Target, the flagellar transcriptional activator FlhD from Betaproteobacteria: MGKLELSQVQIANLNMLILIAECAKHDNAIACSRFGLDADQAEFLASLDLQDILSLVTHLGDECLFPPRADLVQVLAWPPQLAGALLMVHPAQAARPVRPACPVDGSALP

Starting design, an 85-residue minibinder: MSEDDDFNMSLEQLRKQIRAFDTFLEAFRRDLRAYREELRRAGGGSEELRRIIAFLEYMIRRLQEHRRVFEEMYERQEAEEEEEQ

Folding the sequences together gives this model.
């Protein structure tokens, strides 16, 4: 009663992090290919154990860490027979972090 | 008091997470059976199939271990809530 339950988004983040971290621990290249990660992201995720993941999910709040690919609706609208081939030529890109409190005018671009 | 007490999983959430692991495990086991059958039909010589099989076996082992950890968390929290009554 006195403890806050995790949100459904936090639960989704938990499951994704567990799966990705274990995949990356086993095979960095598979993690990059299947989850759209670069090698540095996969290496970082591979370093997380279960306790690390639980702590992160608990404290990250209700933001989804894994936003959909930019062409999600297009991909879902493709004929199923062609979707696999079309995804091979339109691979998922590495997710860019959302920065809601950090305006672009402070960017490091010269 | 740990920081987990502020956002700890409830008994219901722990139960649902254990069921999520069971769902993941069943899917991985189904795939493992299919790839083992395909490897057998290929005469055992496909390195790509052996690599996928090894990955599936690894994932099953790790998810079983995580499931066990969540079961222990469920049992501990269940006992604590019974004593608080």
């Amino acid at each position: 009663m006195g403890k806050l339950e995790l949100s459904q988004v936090q639960i989704a983040n938990l499951n994704m992090l567990i799966l990705i971290a274990e995949c990356a621990k086993h095979d960095n290249a598979i993690a990059c290919s299947r989850f759209g990660l670069d090698a540095d992201q996969a290496e970082f995720l591979a370093s997380l154990d279960l306790q690390d993941i639980l702590s992160l999910v608990t404290h990250l709040g209700d933001e989804c860490l894994f936003p959909p690919r930019a062409d999600l609706v297009q991909v879902l609208a493709w004929p199923p027979q062609l979707a696999g081939a079309l995804l091979m030529v339109h691979p998922a890109q590495a997710a860019r972090p959302v920065r809601p409190a950090c305006p672009v005018d402070g960017s490091a671009l010269p | 008091m740990s920081e987990d007490d502020d956002f700890n999983m409830s008994l219901e959430q722990l139960r649902k997470q254990i069921r999520a692991f069971d769902t993941f495990l069943e899917a991985f086991r189904r795939d493992l059976r299919a790839y083992r059958e395909e490897l057998r039909r290929a005469g055992g010589g496909s390195e790509e199939l052996r690599r996928i099989i090894a990955f599936l076996e690894y994932m099953i082992r790790r998810l079983q271990e995580h499931r066990r950890v969540f079961e222990e968390m469920y049992e501990r929290q269940e006992a604590e809530e019974e004593e608080e009554q």

The site on FlhD is mostly helical, with nonpolar Leu14, Ile18, Leu19, Leu50 and Leu54 alongside polar Asn15, Glu22 and His26, and it extends to a loop including Lys3 to Leu6. The binder meets it with an N-terminal loop and two helices. Every structure and outcome here is computed; none is measured. Each round is compared with the incumbent, the best design so far.

Round 1 is R62Y, in the binder's second helix, where Arg62 forms a salt bridge with target Glu22. All told, the R62Y variant is predicted to bind far more weakly. No reliable bound arrangement emerges. Tyrosine removes the positive charge, and its rigid ring may also fit poorly.

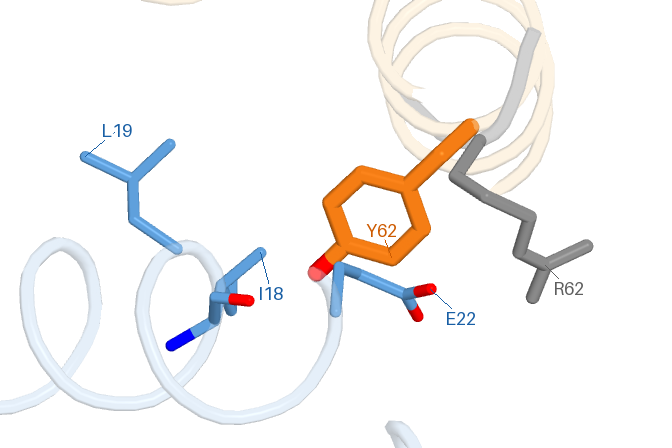
R62Y laid onto the earlier design's pose, with the old side chain gray, the new one orange, and target Ile18, Leu19 and Glu22 blue. The close-ups each come from a single predicted structure, whose polar contacts are dashed; the text goes by what most predictions agree on, which may be fewer bonds.

Round 2 is Q17L/L63E. Gln17, in the binder's first helix, hydrogen-bonds to target Asn15, while Leu63, in its second, rests against target Leu19. If we introduce Q17L/L63E, what we see is much looser predicted binding. The binder's placement becomes uncertain. A lost hydrogen bond or a charge beside a leucine could each be responsible.

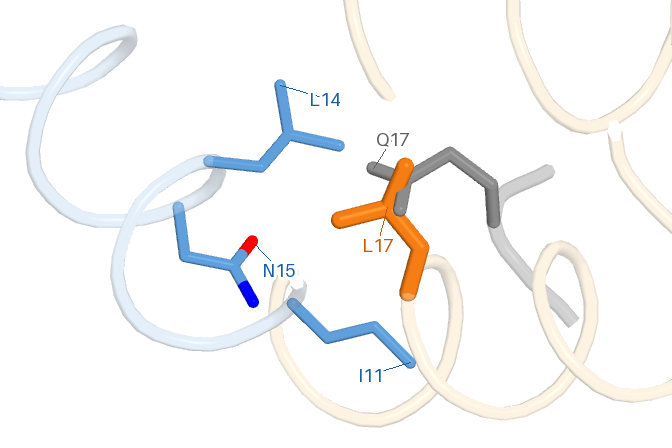
Q17L with target Ile11, Leu14 and Asn15.

Round 3 is Y58R. Binder Tyr58, in the second helix, lies against target Glu22 and His26 and hydrogen-bonds to the glutamate. Introduce Y58R and what you get is a large decline in modeled binding. Arg58 keeps only His26, binder Phe55 loses target Ile30, and binder Arg62 sits near the like charge of target Lys25. Apparently a positive side chain cannot stand in for the tyrosine's ring and hydroxyl, even near an acid.

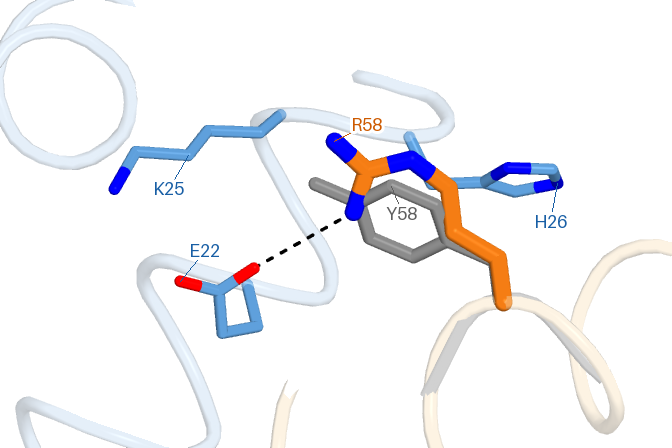
Y58R, the old binder laid onto the new pose, with target Glu22, Lys25 and His26.

Round 4 is F21G/A54I, a replacement in each helix. Binder Phe21 contacts target Ile18, and binder Ala54 grazes target His26. What is modeled here is the pair, and it appears to impair binding. Gly21 makes no lasting contact, Ile54 still only grazes His26, and binder Arg51 loses its salt bridge to target Asp27. Lost nonpolar cover and glycine's low helix propensity are plausible causes, though neither replacement is tested alone.

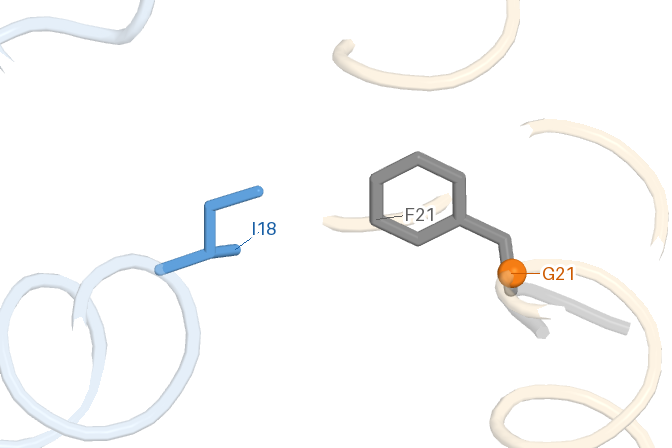
F21G with target Ile18.

Round 5 is F21Y/F55H. Binder Phe21 meets target Ile18, while Phe55, in the binder's second helix, meets target Cys23, His26 and Ile30. All told, this variant is predicted to bind far more weakly. His55 keeps those neighbors and adds hydrogen bonds to target His26 and Arg34, but Tyr21 hardly reaches Ile18. New hydrogen bonds may not repay the cost of taking polar groups out of water.

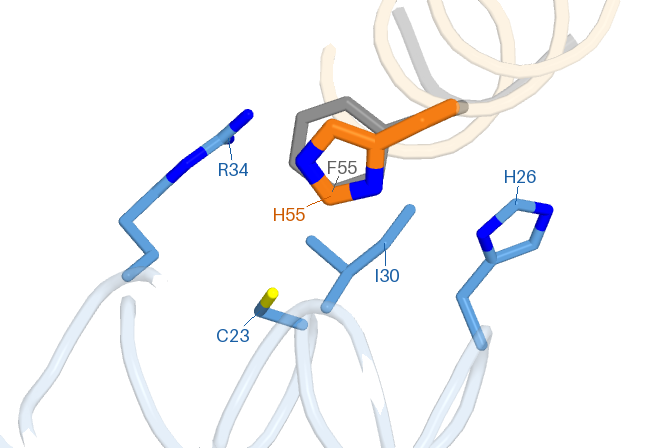
F55H with target Cys23, His26, Ile30 and Arg34.

Round 6 is E3N, in the binder's loop, where Glu3 has no persistent partner. If we introduce E3N, predicted binding holds about steady. Asn3 is equally unengaged, which probably explains why the charge matters little. The starting design remains the incumbent.

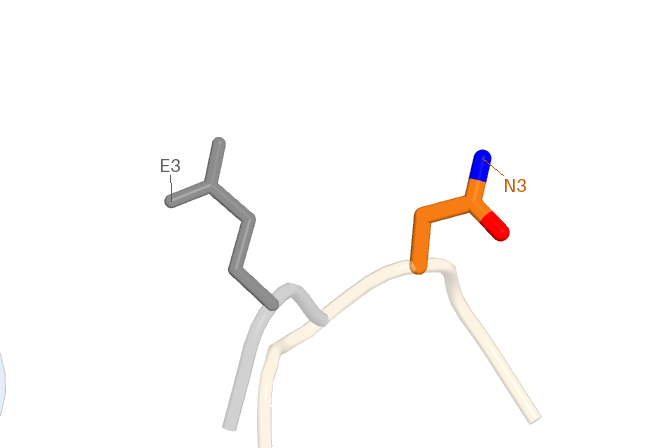
E3N, the old binder laid onto the new pose, with no target residue near enough to draw.

Round 7 is F24I/R62Q. Binder Phe24, in the first helix, covers target Asn15 and Leu19, and binder Arg62 pairs with target Glu22. Introduce both and you get a steep decline in predicted binding. The complex has no dependable geometry. Losing the ring, the charge or both could account for it.

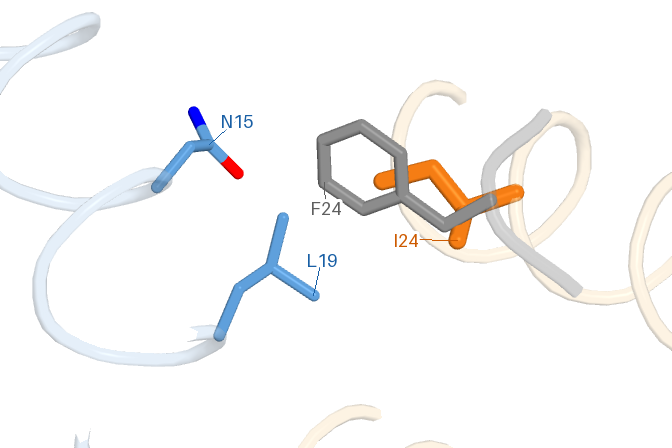
F24I with target Asn15 and Leu19.

Round 8 is S10F. Ser10, in the binder's loop, hydrogen-bonds to target Glu5. S10F is modeled alone, and it appears to impair binding severely. The binder cannot be placed with confidence. Phenylalanine has no hydroxyl to offer the carboxylate and may be too bulky where the loops meet.

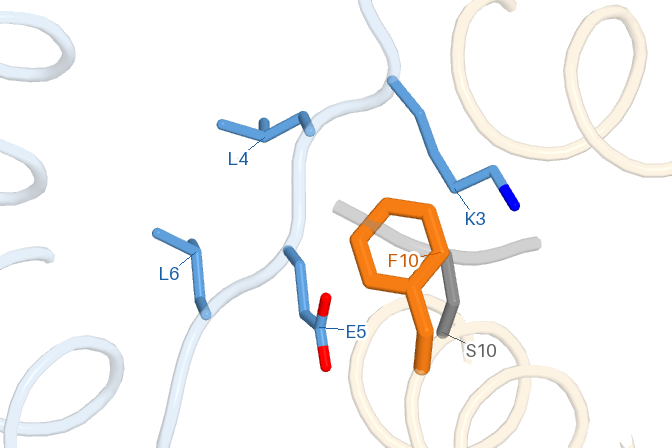
S10F with target Lys3, Leu4, Glu5 and Leu6.

Round 9 is Q13K/R51Y. Binder Gln13, in the first helix, touches target Glu5 and Leu6 and hydrogen-bonds to the latter's backbone; binder Arg51, in the second, pairs with target Asp27. All told, the variant is expected to bind far more weakly. Its contacts are too uncertain to read, but disturbing polar links on both helices is a plausible cause.

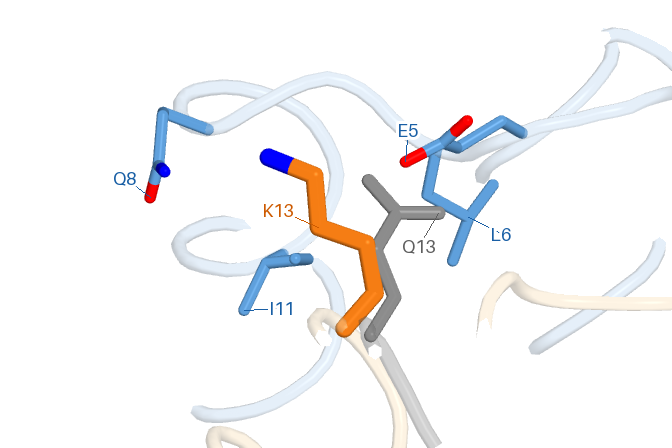
Q13K with target Glu5, Leu6, Gln8 and Ile11.

Round 10 is E3S/F70L. Binder Glu3 is free of the target, while Phe70, in the binder's second helix, contacts target Leu14 and Leu50. If we introduce E3S/F70L, we see much looser computed binding. No convincing complex forms. Since position 3 tolerates asparagine, suspicion falls on the smaller side chain at 70, without proof.

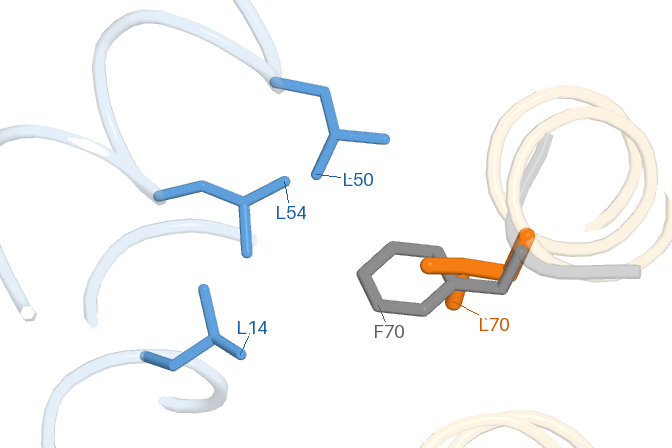
F70L with target Leu14, Leu50 and Leu54.

Round 11 is R62E, reversing the charge that binder Arg62 presents to target Glu22. Introduce R62E and what you get is a decline in predicted binding. Glu62 stays against Glu22, where repulsion is likely. Tyrosine costs more at this position, so a flexible shape may matter as well as charge.

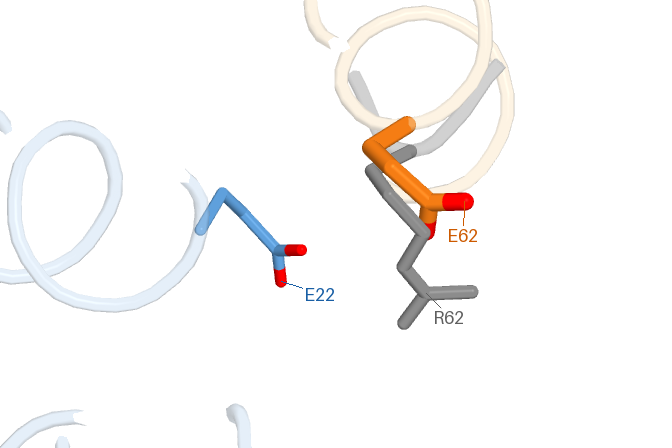
R62E with target Glu22.

Round 12 is F21Y/F24I, in the first helix. Binder Phe21 touches target Ile18, and binder Phe24 touches target Asn15 and Leu19. Modeled together, the replacements appear to impair binding greatly. Tyr21 only brushes Ile18, and Ile24 holds no stable contact, suggesting that this helix no longer covers the nonpolar patch well.

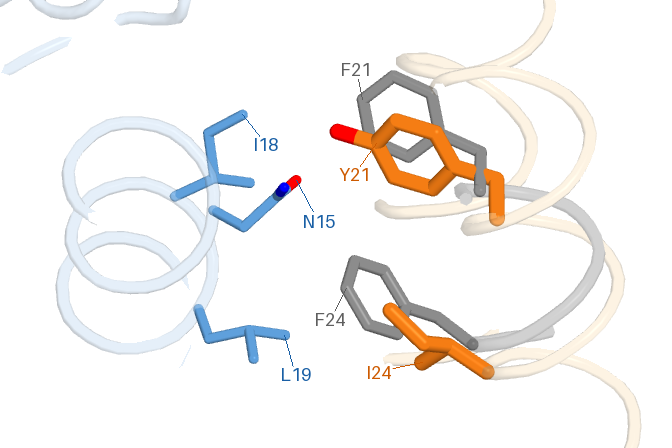
F21Y/F24I with target Asn15, Ile18 and Leu19.

Round 13 is R62K/F70Y. Binder Arg62 pairs with target Glu22, and binder Phe70 sits against target Leu14 and Leu50. All told, the variant is predicted to bind far more weakly. It finds no trustworthy placement, although both changes are conservative. Lysine's shorter reach or a hydroxyl among leucines might be the difficulty.

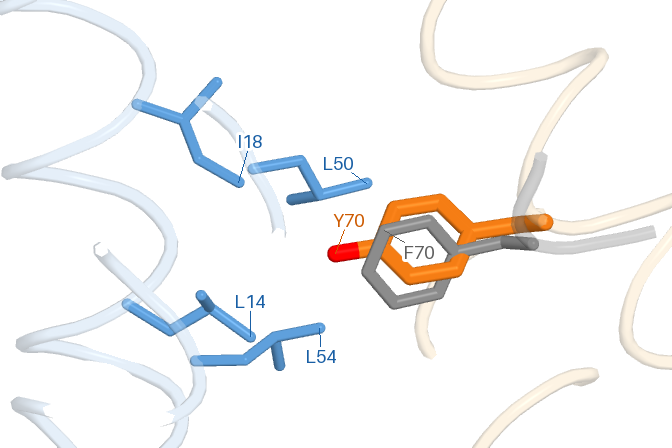
F70Y with target Leu14, Ile18, Leu50 and Leu54.

Round 14 is R62Y/F70Y, at the same salt bridge and leucine contacts. If we introduce this pair, we see much looser modeled binding. The arrangement is again unresolved. R62Y does comparable damage alone, so little can be inferred about F70Y.

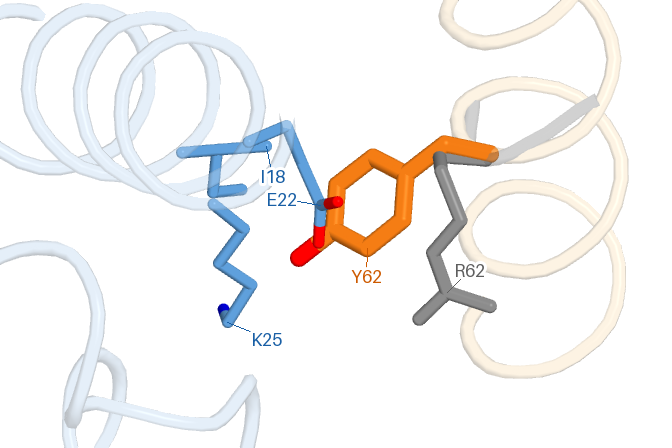
R62Y laid onto the earlier design's pose, with target Ile18, Glu22 and Lys25.

Round 15 is E12S/Q13T, early in the first helix. Binder Glu12 has no regular partner; binder Gln13 touches target Glu5 and Leu6 and bonds to the Leu6 backbone. Introduce E12S/Q13T and what you get is an improvement in predicted binding. Ser12 hydrogen-bonds to Glu5, Thr13 preserves the Leu6 contacts, and binder Ser10 gains a backbone-to-backbone hydrogen bond with target Leu4. Shorter side chains and less negative charge near Glu5 may let the target's loop settle closer, though the credit cannot be divided. This variant becomes the incumbent.

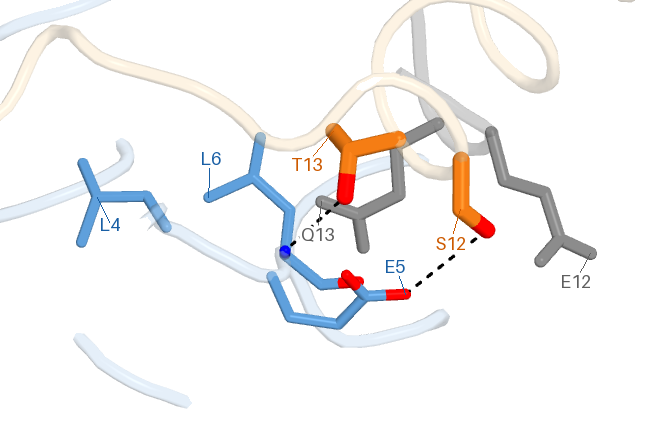
E12S/Q13T with target Leu4, Glu5 and Leu6.

Round 16 is M9F. In the incumbent's loop, Met9 touches target Leu6 and Leu54. What is modeled in this case is M9F, and it appears to enhance binding. Phe9 keeps both leucines and also reaches target Leu4 and Thr58, while binder Phe7 gains target Gln51 and Thr58. The hydrogen bond to target Glu5 passes from binder Ser12 to Thr13. The broader ring probably fills the space between the target's loop and helix better. M9F is carried forward with E12S/Q13T.

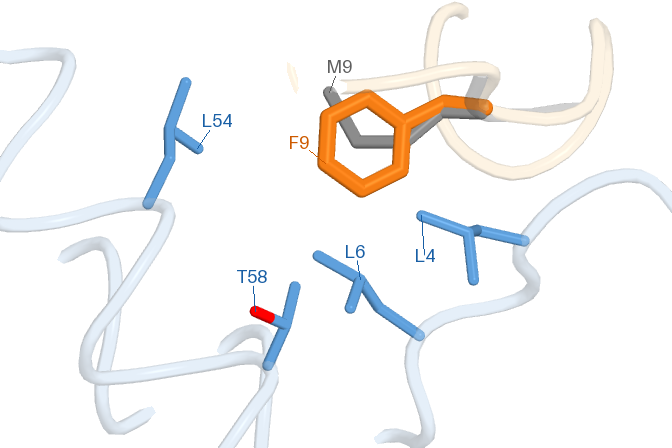
M9F with target Leu4, Leu6, Leu54 and Thr58.

Round 17 is F7H/Q17F. Binder Phe7 lies across target Gln51, Leu54, Ser55 and Thr58; binder Gln17 touches target Leu14 and hydrogen-bonds to Asn15. All told, the variant is predicted to bind far more weakly. His7 exchanges Gln51 and Leu54 for target Leu4, while Phe17 meets target Leu6, Ile11, Leu14 and Leu54 but loses the hydrogen bond. The added nonpolar contact seemingly fails to offset what the pair gives up.

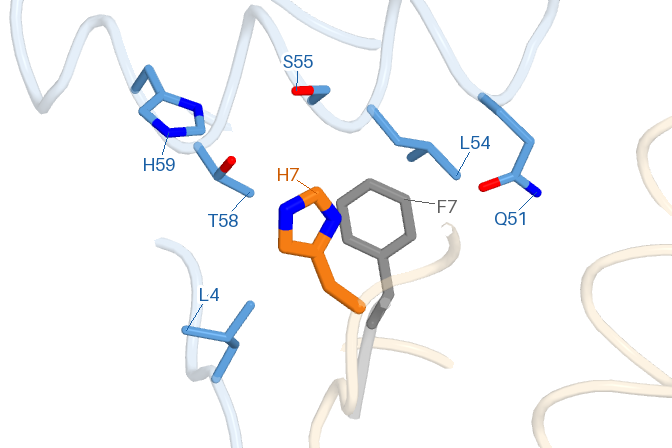
F7H with target Leu4, Gln51, Leu54, Ser55, Thr58 and His59.

Round 18 is A20R. Binder Ala20, in the first helix, just skims target Asn15. If we introduce A20R, we see essentially steady predicted binding. Arg20 lies against Asn15, while binder Phe7 loses target Gln51, so small effects may cancel. The incumbent stays.

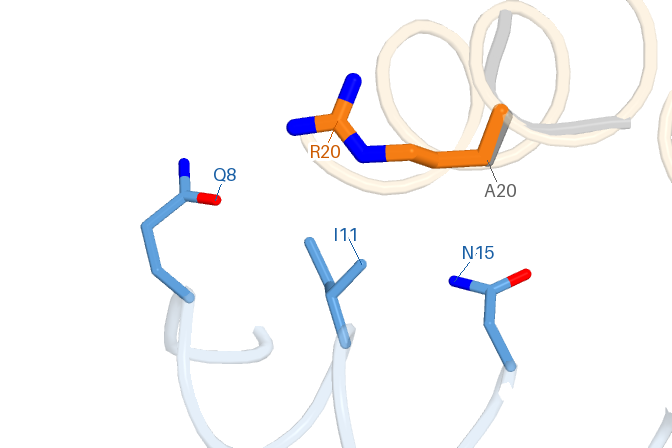
A20R with target Gln8, Ile11 and Asn15.

The best design overall is M9F/E12S/Q13T, with a confidently modeled interface and better predicted binding than the start: MSEDDDFNFSLSTLRKQIRAFDTFLEAFRRDLRAYREELRRAGGGSEELRRIIAFLEYMIRRLQEHRRVFEEMYERQEAEEEEEQ

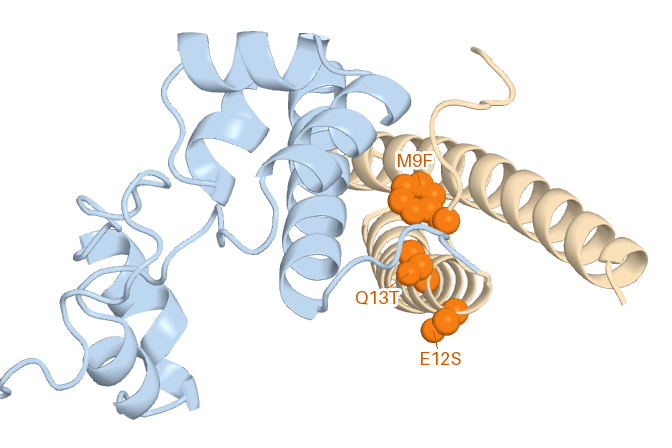
The final complex, with FlhD pale blue, the binder pale orange and the side chains that differ from the start as orange spheres.

The predictions favor a binder that engages both FlhD's N-terminal loop and its helical face. Near the loop, they favor phenylalanine at binder position 9, reaching target Leu4, Leu6, Leu54 and Thr58, and small hydroxyl side chains at binder positions 10, 12 and 13, near target Glu5, with the last two tested as a pair. Around target Glu22, single replacements support keeping binder Tyr58 for its ring and hydrogen bond, and binder Arg62 for its charge and reach.

Paired replacements suggest, less directly, keeping the binder's phenylalanines at 7, 21, 24, 55 and 70 and its Leu63 on largely nonpolar surface, its Gln17 beside target Asn15, and its Arg51 beside target Asp27. Binder positions 3 and 20 tolerate asparagine and arginine, respectively, without gain. The predictions disfavor a bulky ring at 10, an acid or tyrosine at 62, and shrinking the interface phenylalanines or making them more polar, even when new hydrogen bonds appear.